Design review: a minibinder for an antitoxin SocA-like Panacea domain

This site asks a binder to cover nonpolar surface set among charged side chains. A stretch of leucine, isoleucine and methionine and a separate aromatic patch are both bordered by lysines and acidic residues, which are costly to bury without a partner. The target is an antitoxin SocA-like Panacea domain-containing protein from Euryarchaeota, and the sequence may represent just one domain. Nothing here is measured in a lab: the structures and every verdict come from computational prediction.

Target sequence: MSEILKYNKLEKLKELIESMKGKTILTTKDLVLIILYAQNKPIYGRTLLFKEIFLLYMEVLKDYNDFEIQNPNFIPHHYGPYSFDIAEILNQLEWFGYIQRIGRKNSTSEKFELTDKGKNEIKETFEKLPDKLKKEIKRKRKGWDQLGTDGILRYVYQNYEKYKEKSKIKNKYKDIIWGCGRA

Starting binder, 93 residues: LDMEKLMKLGEKYAKQNGQKPDINVKEIKKIAETQAKQPLDIIVEKMGLEDVVRKHENGEELTEEEREEYELLENFYREQEEKALEKIERELN

Predicted complex (target, then binder):
């Protein structure tokens, strides 16, 4: 019995590896490029960027079965959900010329946008997404931009409670339960 | 990972962008490793092989089955690293 189960797991692994070679995968790099591509304007601030990618993954992308989506590995952190994977990808994208970062690093004036190279890199991947999904991504990016950093953090802390546990700022948003809940 | 190819890519990028070659080698290697890890993480999560990877990284003994599983993951990872380097090479040309 256990030898049969062992054989089946190894064969399932081989089959999954082979199927991944032909399957569309949205990587963490793709998520960063997609959210920046969704509107023709920069995202203002590192915190806003990270939370927009968090909500893209948690609320927009993960229910679609058309493709595989890499988990960005968000963890609770000082300013809400944080991903070290995204932090590393941002450095690589800037270094290789796919994004430009304007303003002092980690400051409130920092903003992020795609270069022409970045737009060309993600264009085909984005255009292959279902039309309904493309419209949803654009609509959500617009709404999240309008919320801004304060608004998106209030929404995240209200709806994703585990990400409050390491927060240095959660008390600032404690009393917004009555006025928020839409995203 | 082919260190000679990696050094040549680092030198080409530094020539085009005015950076020291050893810094560019480090960044190119890091990009290739990151890109290869992305599809691997999906497989590991779907197959529930996180403990196998953790055991290997910590130097713990693997069972025969776990060693076979890890070998398949490692081979896939190395294939993805090679693809990442090929993409970088095309973009520099």
């Amino acid at each position: 019995m256990s030898e049969i189960l062992k054989y089946n797991k190894l064969e399932k692994l081989k089959e999954l590896i082979e199927s991944m070679k032909g399957k569309t995968i949205l990587t963490t790099k793709d998520l960063v490029l997609i959210i920046l591509y969704a509107q023709n304007k920069p995202i203002y601030g590192r915190t806003l960027l990270f939370k927009e990618i968090f909500l893209l993954y948690m609320e927009v992308l993960k229910d679609y079965n058309d493709f595989e989506i890499q988990n960005p590995n968000f963890i609770p952190h000082h300013y809400g959900p944080y991903s070290f994977d995204i932090a590393e990808i941002l450095n690589q994208l800037e270094w290789f010329g796919y994004i430009q970062r304007i303003g002092r690093k980690n400051s409130t004036s920092e903003k992020f946008e795609l270069t022409d190279k970045g737009k060309n890199e993600i264009k085909e991947t984005f255009e292959k997404l279902p039309d309904k999904l493309k419209k949803e991504i654009k609509r959500k990016r617009k709404g999240w931009d309008q919320l801004g950093t304060d608004g998106i953090l209030r929404y995240v802390y209200q709806n994703y409670e585990k990400y409050k546990e390491k927060s240095k700022i959660k008390n600032k948003y404690k009393d917004i339960i009555w006025g928020c809940g839409r995203a | 990972l082919d260190m000679e190819k990696l050094m040549k890519l680092g030198e080409k990028y530094a020539k085009q962008n005015g950076q020291k070659p050893d810094i560019n080698v480090k960044e190119i290697k890091k990009i290739a490793e990151t890109q290869a890890k992305q599809p691997l993480d999906i497989i590991v999560e779907k197959m529930g092989l996180e403990d196998v990877v953790r055991k290997h990284e910590n130097g713990e003994e693997l069972t025969e089955e776990e060693r076979e599983e890890y070998e398949l993951l490692e081979n896939f990872y190395r294939e993805q690293e090679e693809k990442a380097l090929e993409k970088i090479e095309r973009e520099l040309n």

The binder meets the target mainly through its second and fourth helices. Each design is made from the current lead, initially the starting binder, and is compared with it.

Design 1. The Y13W + D41N + I42F + M47E variant is predicted to bind the target worse. It has no reliable pose, so only the old contacts can be read. Binder Tyr13 hydrogen-bonds to the backbone of target Trp95, while in helix 2 Ile42 rests on target Met20 and Met47 covers target Leu13 and Leu16. A carboxylate beside those leucines is a plausible cost, though the replacements cannot be separated.

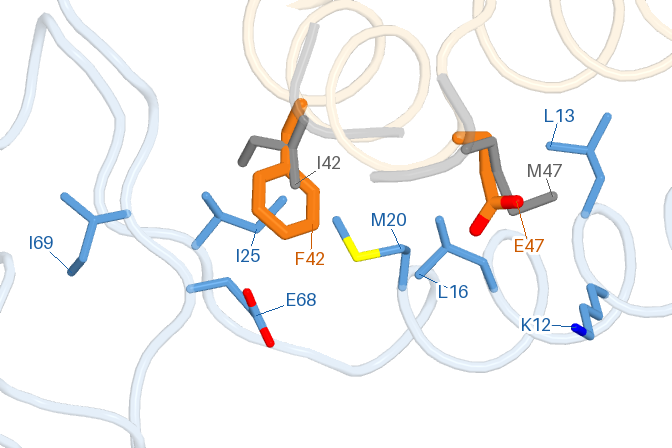
I42F and M47E near target Leu13, Leu16, Met20 and Glu68, with old side chains gray, new ones orange and target residues blue. In every panel, a dashed line is a polar contact in that particular model; the text counts only contacts that most of the models share.

Design 2. When Q38D + I42L is introduced, the modelled complex is weaker. In the current lead's helix 2, Gln38 hydrogen-bonds to target Thr27, and Ile42 sits among target Met20, Glu68, Ile69 and Gln70. A shorter, charged aspartate or leucine's different branching may spoil that fit, but the variant's placement is too uncertain to tell.

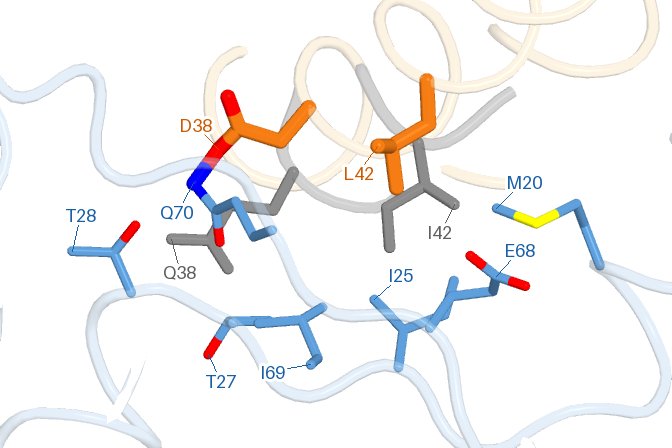
Q38D and I42L with target Met20, Thr27, Glu68 and Gln70.

Design 3. Model output for N24L + P39K: improved binding to the target. Both old residues, in helix 2, only graze the surface. Now Leu24 lies against target Trp95 and Lys39 against target Thr27. Leucine suits an aromatic face, and removing proline may steady the helix, so either could contribute. Both are carried forward in the current lead.

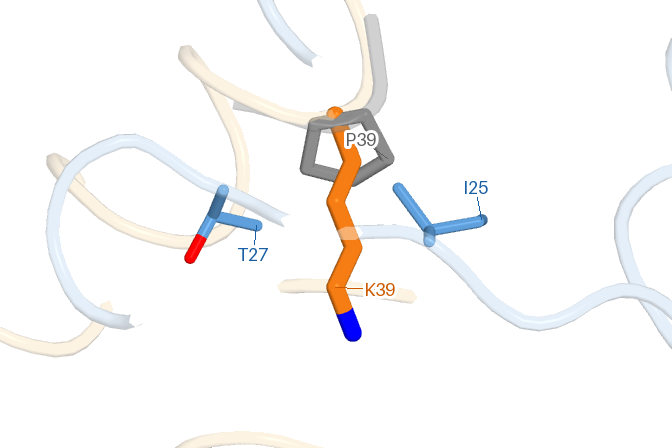
P39K beside target Ile25 and Thr27.

Design 4. The T34I + Q35R variant is expected to bind the target worse. In helix 2, position 34 trades a hydrogen bond to target Gln92 for contact with target Glu88. Arg35 replaces a scarcely engaged glutamine and brings positive charge near target Lys29, with no compensating salt bridge. That repulsion may contribute to the loss.

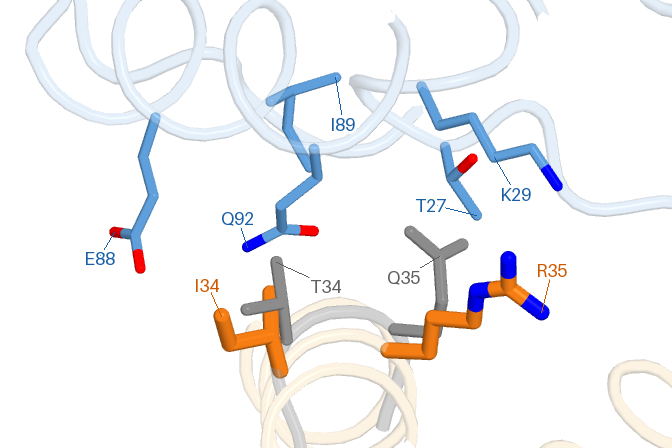
T34I and Q35R with target Lys29, Glu88 and Gln92.

Design 5. With K20Y + Q35R introduced, the predicted complex is weaker. Binder loop position 20 has no lasting target contact before or after. Arg35 again approaches target Lys29 without an acidic partner, and binder Ile42 loses target Ile69. The recurrence makes the uncompensated charge a suspect, although Q35R is not tested alone.

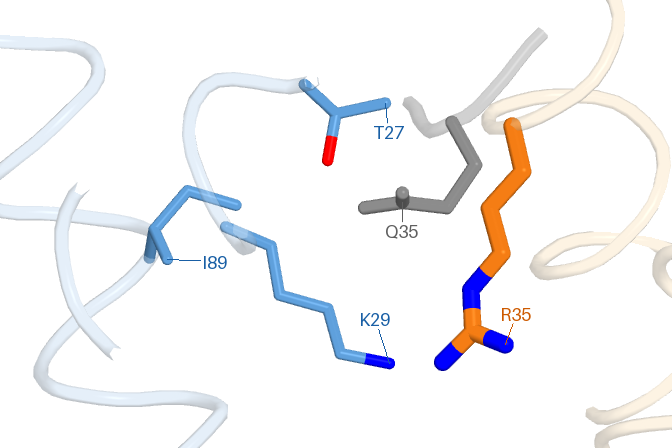
Q35R near target Thr27, Lys29 and Ile89.

Design 6. Model output for E27F + Q35Y: essentially unaltered binding. The pose moves, taking helix 2 position 27 from target Trp95 and Phe96 to target Lys29, Ile89, Gln92 and Phe96, while binder Tyr35 meets target Ile25. Binder Asn17 gains a hydrogen bond to target Lys117, but binder Ile31 leaves target Gln92 and Phe96. Gains and losses appear to cancel, and neither replacement is kept.

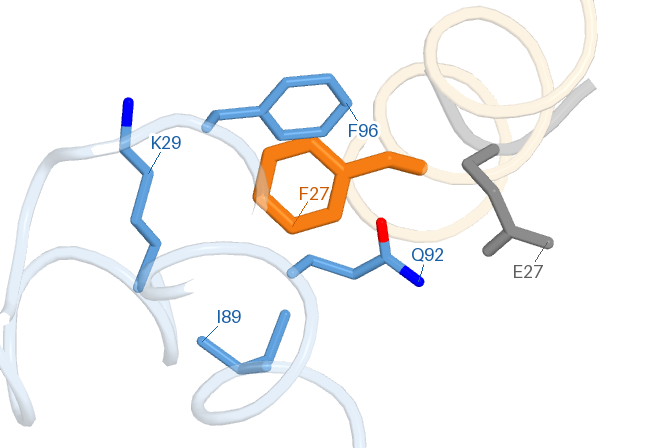
E27F with target Lys29, Ile89, Gln92 and Phe96, the old binder overlaid on the new pose.

Design 7. The L73K + F76R + E79A + E91A variant is predicted to bind much worse. Of these helix 4 residues, only Glu91 has substantial contact beforehand, including a hydrogen bond to target Tyr98 that alanine's side chain cannot make. Lys73 and Arg76 would also put charge near nonpolar target Leu13 and Ile17. No dependable pose emerges to distinguish these explanations.

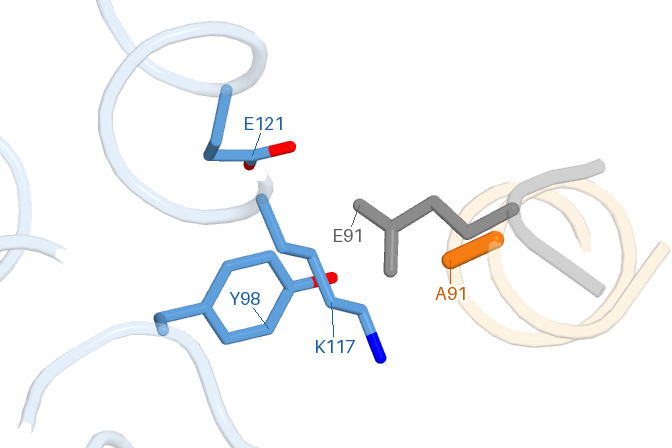
E91A near target Tyr98, Lys117 and Glu121.

Design 8. When Q19I + K46R is introduced, the computed complex is weaker. Binder loop position 19 gives up a faint contact with target Trp95. In helix 2, Arg46 keeps lysine's contact with target Leu16 and its salt bridge to target Glu68, losing only the close packing against that glutamate. These small differences do not clearly explain the result.

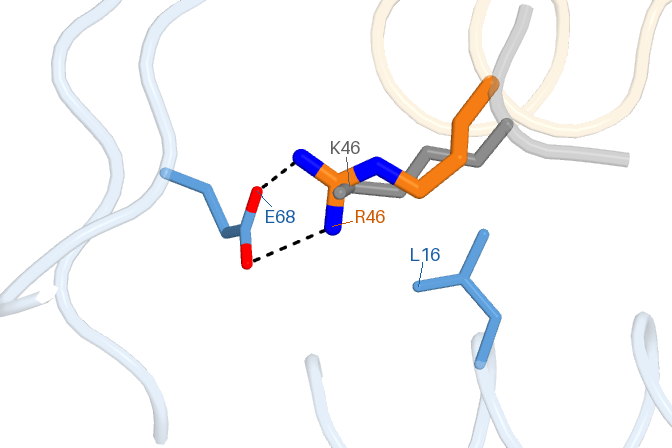
K46R beside target Leu16 and Glu68.

Design 9. Model output for Y13P + D41N + L72F + E79G: greatly impaired binding. In the current lead, Tyr13 touches target Phe96 and Leu72 nestles among target Leu10, Leu13 and Lys14; the other positions are marginal. Proline could disrupt helix 1, glycine could loosen helix 4, and phenylalanine could crowd the leucine's place. Without a trustworthy pose, these remain possibilities.

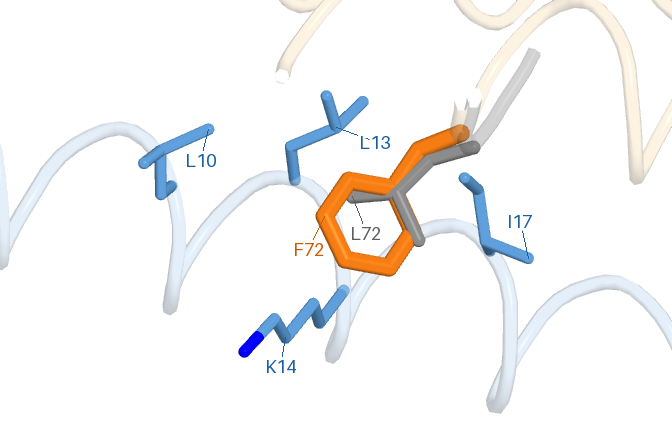
L72F among target Leu10, Leu13, Lys14 and Ile17.

Design 10. The K46T + L72M variant binds the target worse in the prediction. Binder Thr46 still touches target Leu16 but loses the salt bridge to target Glu68. Binder Met72 retains leucine's neighbors and adds target Ile17. That added reach brings no net benefit, and the cost could lie with either replacement.

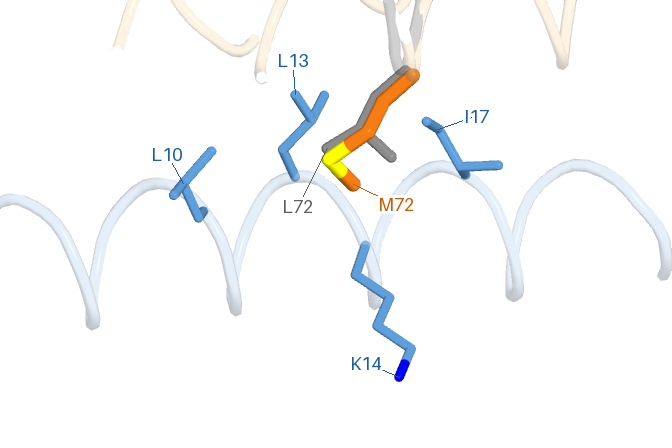
L72M with target Leu10, Leu13, Lys14 and Ile17.

Design 11. When I28Y + K30A + I31T + K46M is introduced, the modelled complex is weaker. Contacts thin out along helix 2: position 28 leaves target Phe96, position 30 leaves target Glu88, and position 31 leaves target Gln92 and Phe96. Binder Met46 keeps target Leu16 but cannot form the salt bridge. Reduced cover of the aromatic patch is one possible cause.

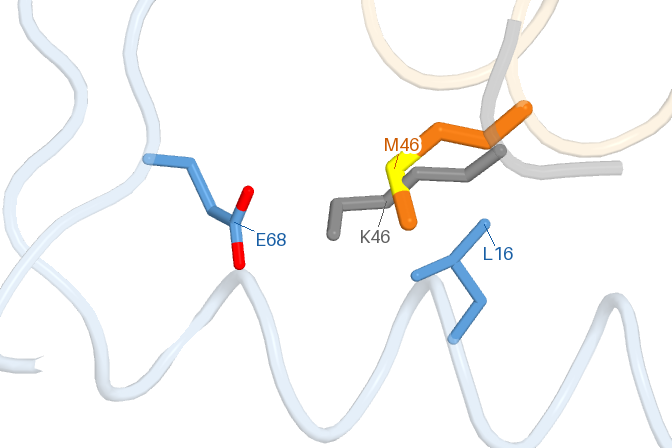
K46M near target Leu16 and Glu68.

Design 12. Model output for I23N + E27F + T34I + Q38I: improved binding to the target. Local contacts do not explain it. Binder loop position 23 and helix 2 positions 27 and 34 lose their steady contacts around target Gln92, Trp95 and Phe96, and binder Ile38 retains only target Gln70. The benefit may arise elsewhere, as binder Ile42 reaches target Ile25, and binder Phe76 and Lys83 engage target Lys21. This design becomes the current lead.

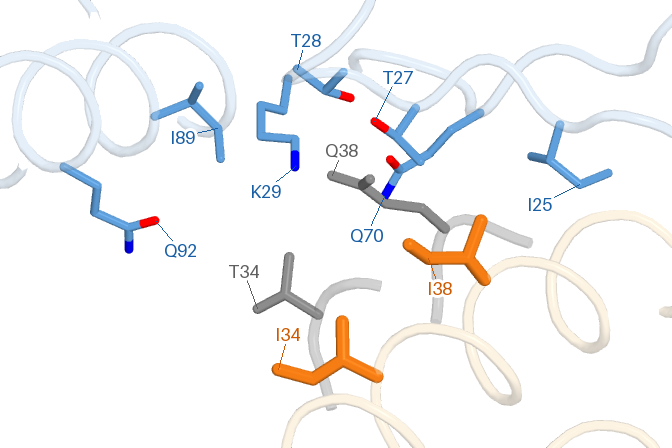
T34I and Q38I with target Thr27, Gln70, Ile89 and Gln92.

Design 13. The K39Y + M47V + E79W + Q80W variant is expected to bind much worse. Binder Tyr39 keeps target Ile25, but Val47, shorter than methionine, loses target Lys12 and Leu16. In helix 4, Trp79 exchanges a salt bridge with target Lys21 for simple contact, Trp80 stays peripheral, and Lys83 loses its hydrogen bond to the target backbone. Lost nonpolar cover and lost polar pairing may both matter.

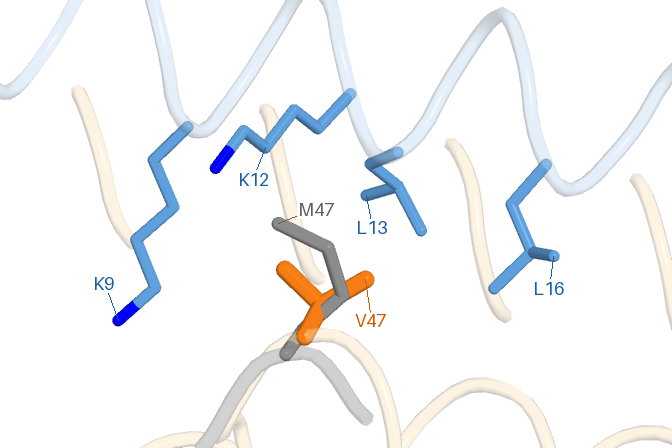
M47V among target Lys9, Lys12, Leu13 and Leu16.

Design 14. With I43Y + K83E introduced, the predicted complex is far weaker. Binder Ile43, in helix 2, fits against target Leu16, Ile17 and Met20, where a large ring with a hydroxyl may not be accommodated. In helix 4, Glu83 cannot donate lysine's hydrogen bond to the backbone of target Lys21. The variant cannot be placed reliably, so the cause is unresolved.

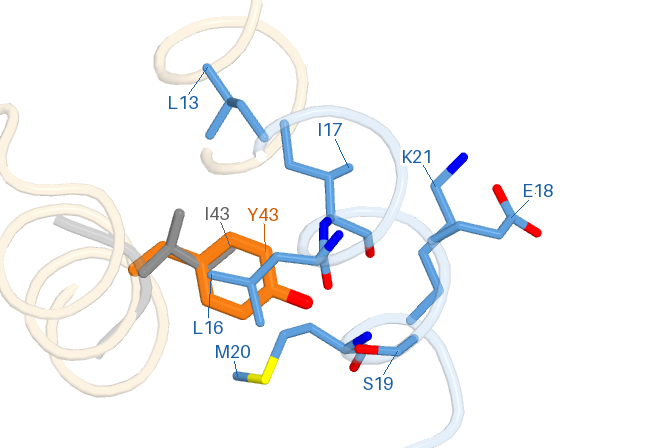
I43Y near target Leu16, Ile17 and Met20, the variant overlaid on the earlier design's pose.

Design 15. Model output for Q35R + K46E: greatly improved binding. Where binder Gln35 has no lasting contact, Arg35 lies across target Ile25 and Thr27 and forms a salt bridge with target Asp30. Target Lys29 is still close, but the acidic partner, absent in designs 4 and 5, may offset it. Binder Glu46 keeps target Leu16 while surrendering the salt bridge to target Glu68. Binder Leu24 also gains target Phe96, and binder Phe27 gains target Ile89 and Gln92. The replacements share the credit and enter the current lead.

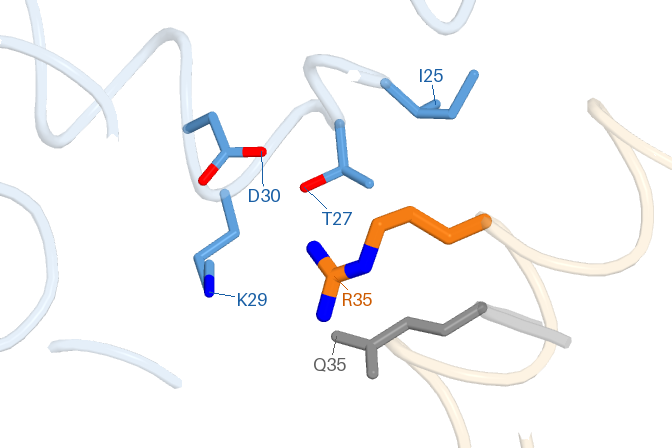
Q35R with target Ile25, Thr27, Lys29 and Asp30, the old binder overlaid on the new pose.

Design 16. The Q19I + F27Y + I34L + K87Y variant is predicted to bind much worse. In the current lead, Phe27 sits among target Ile89, Gln92, Leu93, Phe96 and Tyr98, and Ile34 touches target Gln70. Binder positions 19 and 87 are hardly involved. Burying a tyrosine hydroxyl in that largely nonpolar cluster could be costly, but there is no credible pose to confirm it.

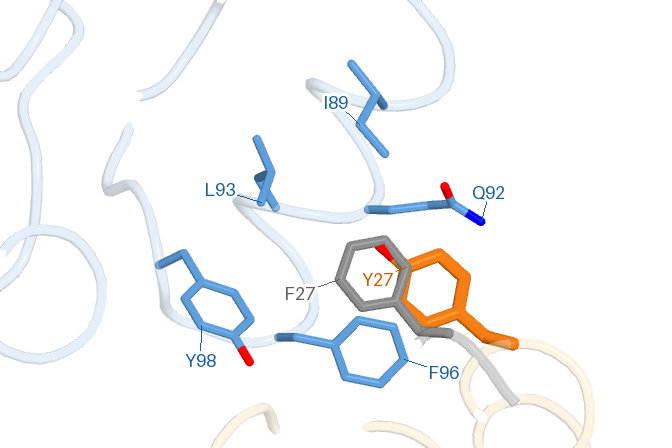
F27Y among target Ile89, Gln92, Leu93, Phe96 and Tyr98, the variant overlaid on the earlier design's pose.

Design 17. When N23E + F27M + I38Q + K39V is introduced, the computed complex is far weaker. The binder shifts, with Met27 leaving phenylalanine's cluster for target Trp95 and Glu23 making no steady contact. Binder Val39 lacks lysine's hydrogen bonds to the backbone of target Met20 and Lys23. Binder Gln38 adds hydrogen bonds to target Thr28 and Gln70, apparently too little to repay those losses.

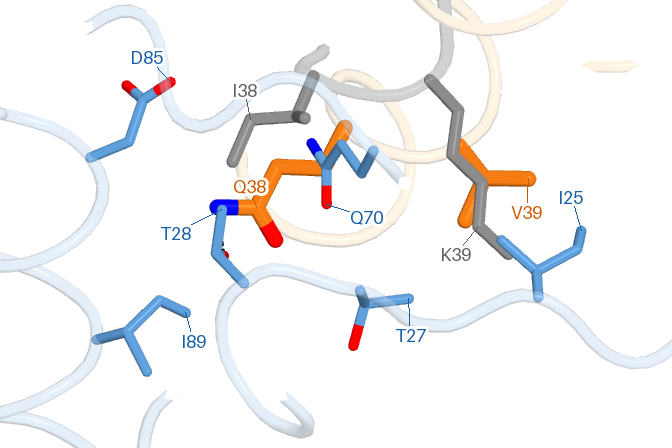
I38Q and K39V with target Ile25, Thr28, Gln70 and Ile89, the old binder overlaid on the new pose.

Design 18. Model output for D2S + K20Y: essentially unaltered binding. Both are loop replacements, and binder position 2 has no steady contact in either form. Binder Tyr20 loses lysine's contact with target Trp95, while binder Glu91 gains a salt bridge to target Lys117. These changes may be minor or may cancel, and neither replacement is kept.

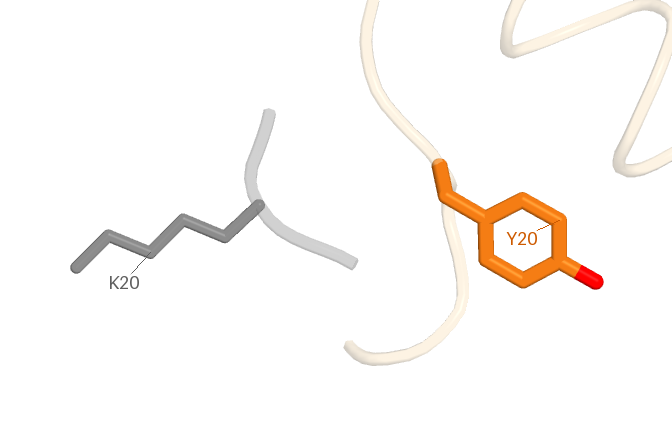
K20Y, with the old binder overlaid on the new pose and no target residue near enough to draw.

The best overall is design 15, which is predicted to bind far better than the starting binder. It carries I23N + N24L + E27F + T34I + Q35R + Q38I + P39K + K46E, accumulated through designs 3, 12 and 15.

Final sequence: LDMEKLMKLGEKYAKQNGQKPDNLVKFIKKIAEIRAKIKLDIIVEEMGLEDVVRKHENGEELTEEEREEYELLENFYREQEEKALEKIERELN

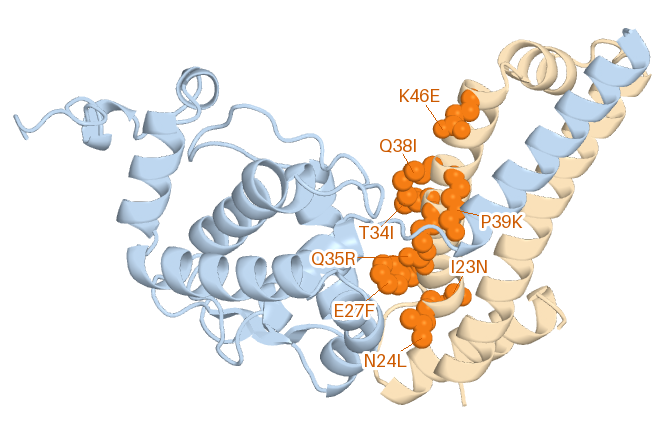
The whole final complex, with the target pale blue, the binder pale orange and side chains that differ from the start as orange spheres.

Because every design combines replacements, preferences at single positions are inferences. The predictions favor keeping binder Ile42, Ile43, Met47, Leu49, Leu72 and Phe76 as nonpolar cover for target Leu10, Leu13, Leu16, Ile17 and Met20. At the aromatic patch they favor binder Leu24 on target Phe96 and binder Phe27 among target Ile89, Leu93, Phe96 and Tyr98. Between these surfaces, binder Ile34 and Ile38 supply aliphatic contact with target Gln70.

The favored charges mostly have specific partners. Binder Arg35 pairs with target Asp30, binder Lys39 donates hydrogen bonds to the target backbone, and binder Glu69 and Glu79 meet target Lys9 and Lys21. At binder position 46, glutamate against target Leu16 serves in the best design, without the original salt bridge.

The predictions disfavor combinations that put charge, extra bulk or shorter side chains into the nonpolar cover, that replace binder Phe27 once it is seated, or that leave binder Arg35 beside target Lys29 without an acidic partner. That last case depends on the surrounding interface, so a replacement that fares poorly in one lead can still be favored in another.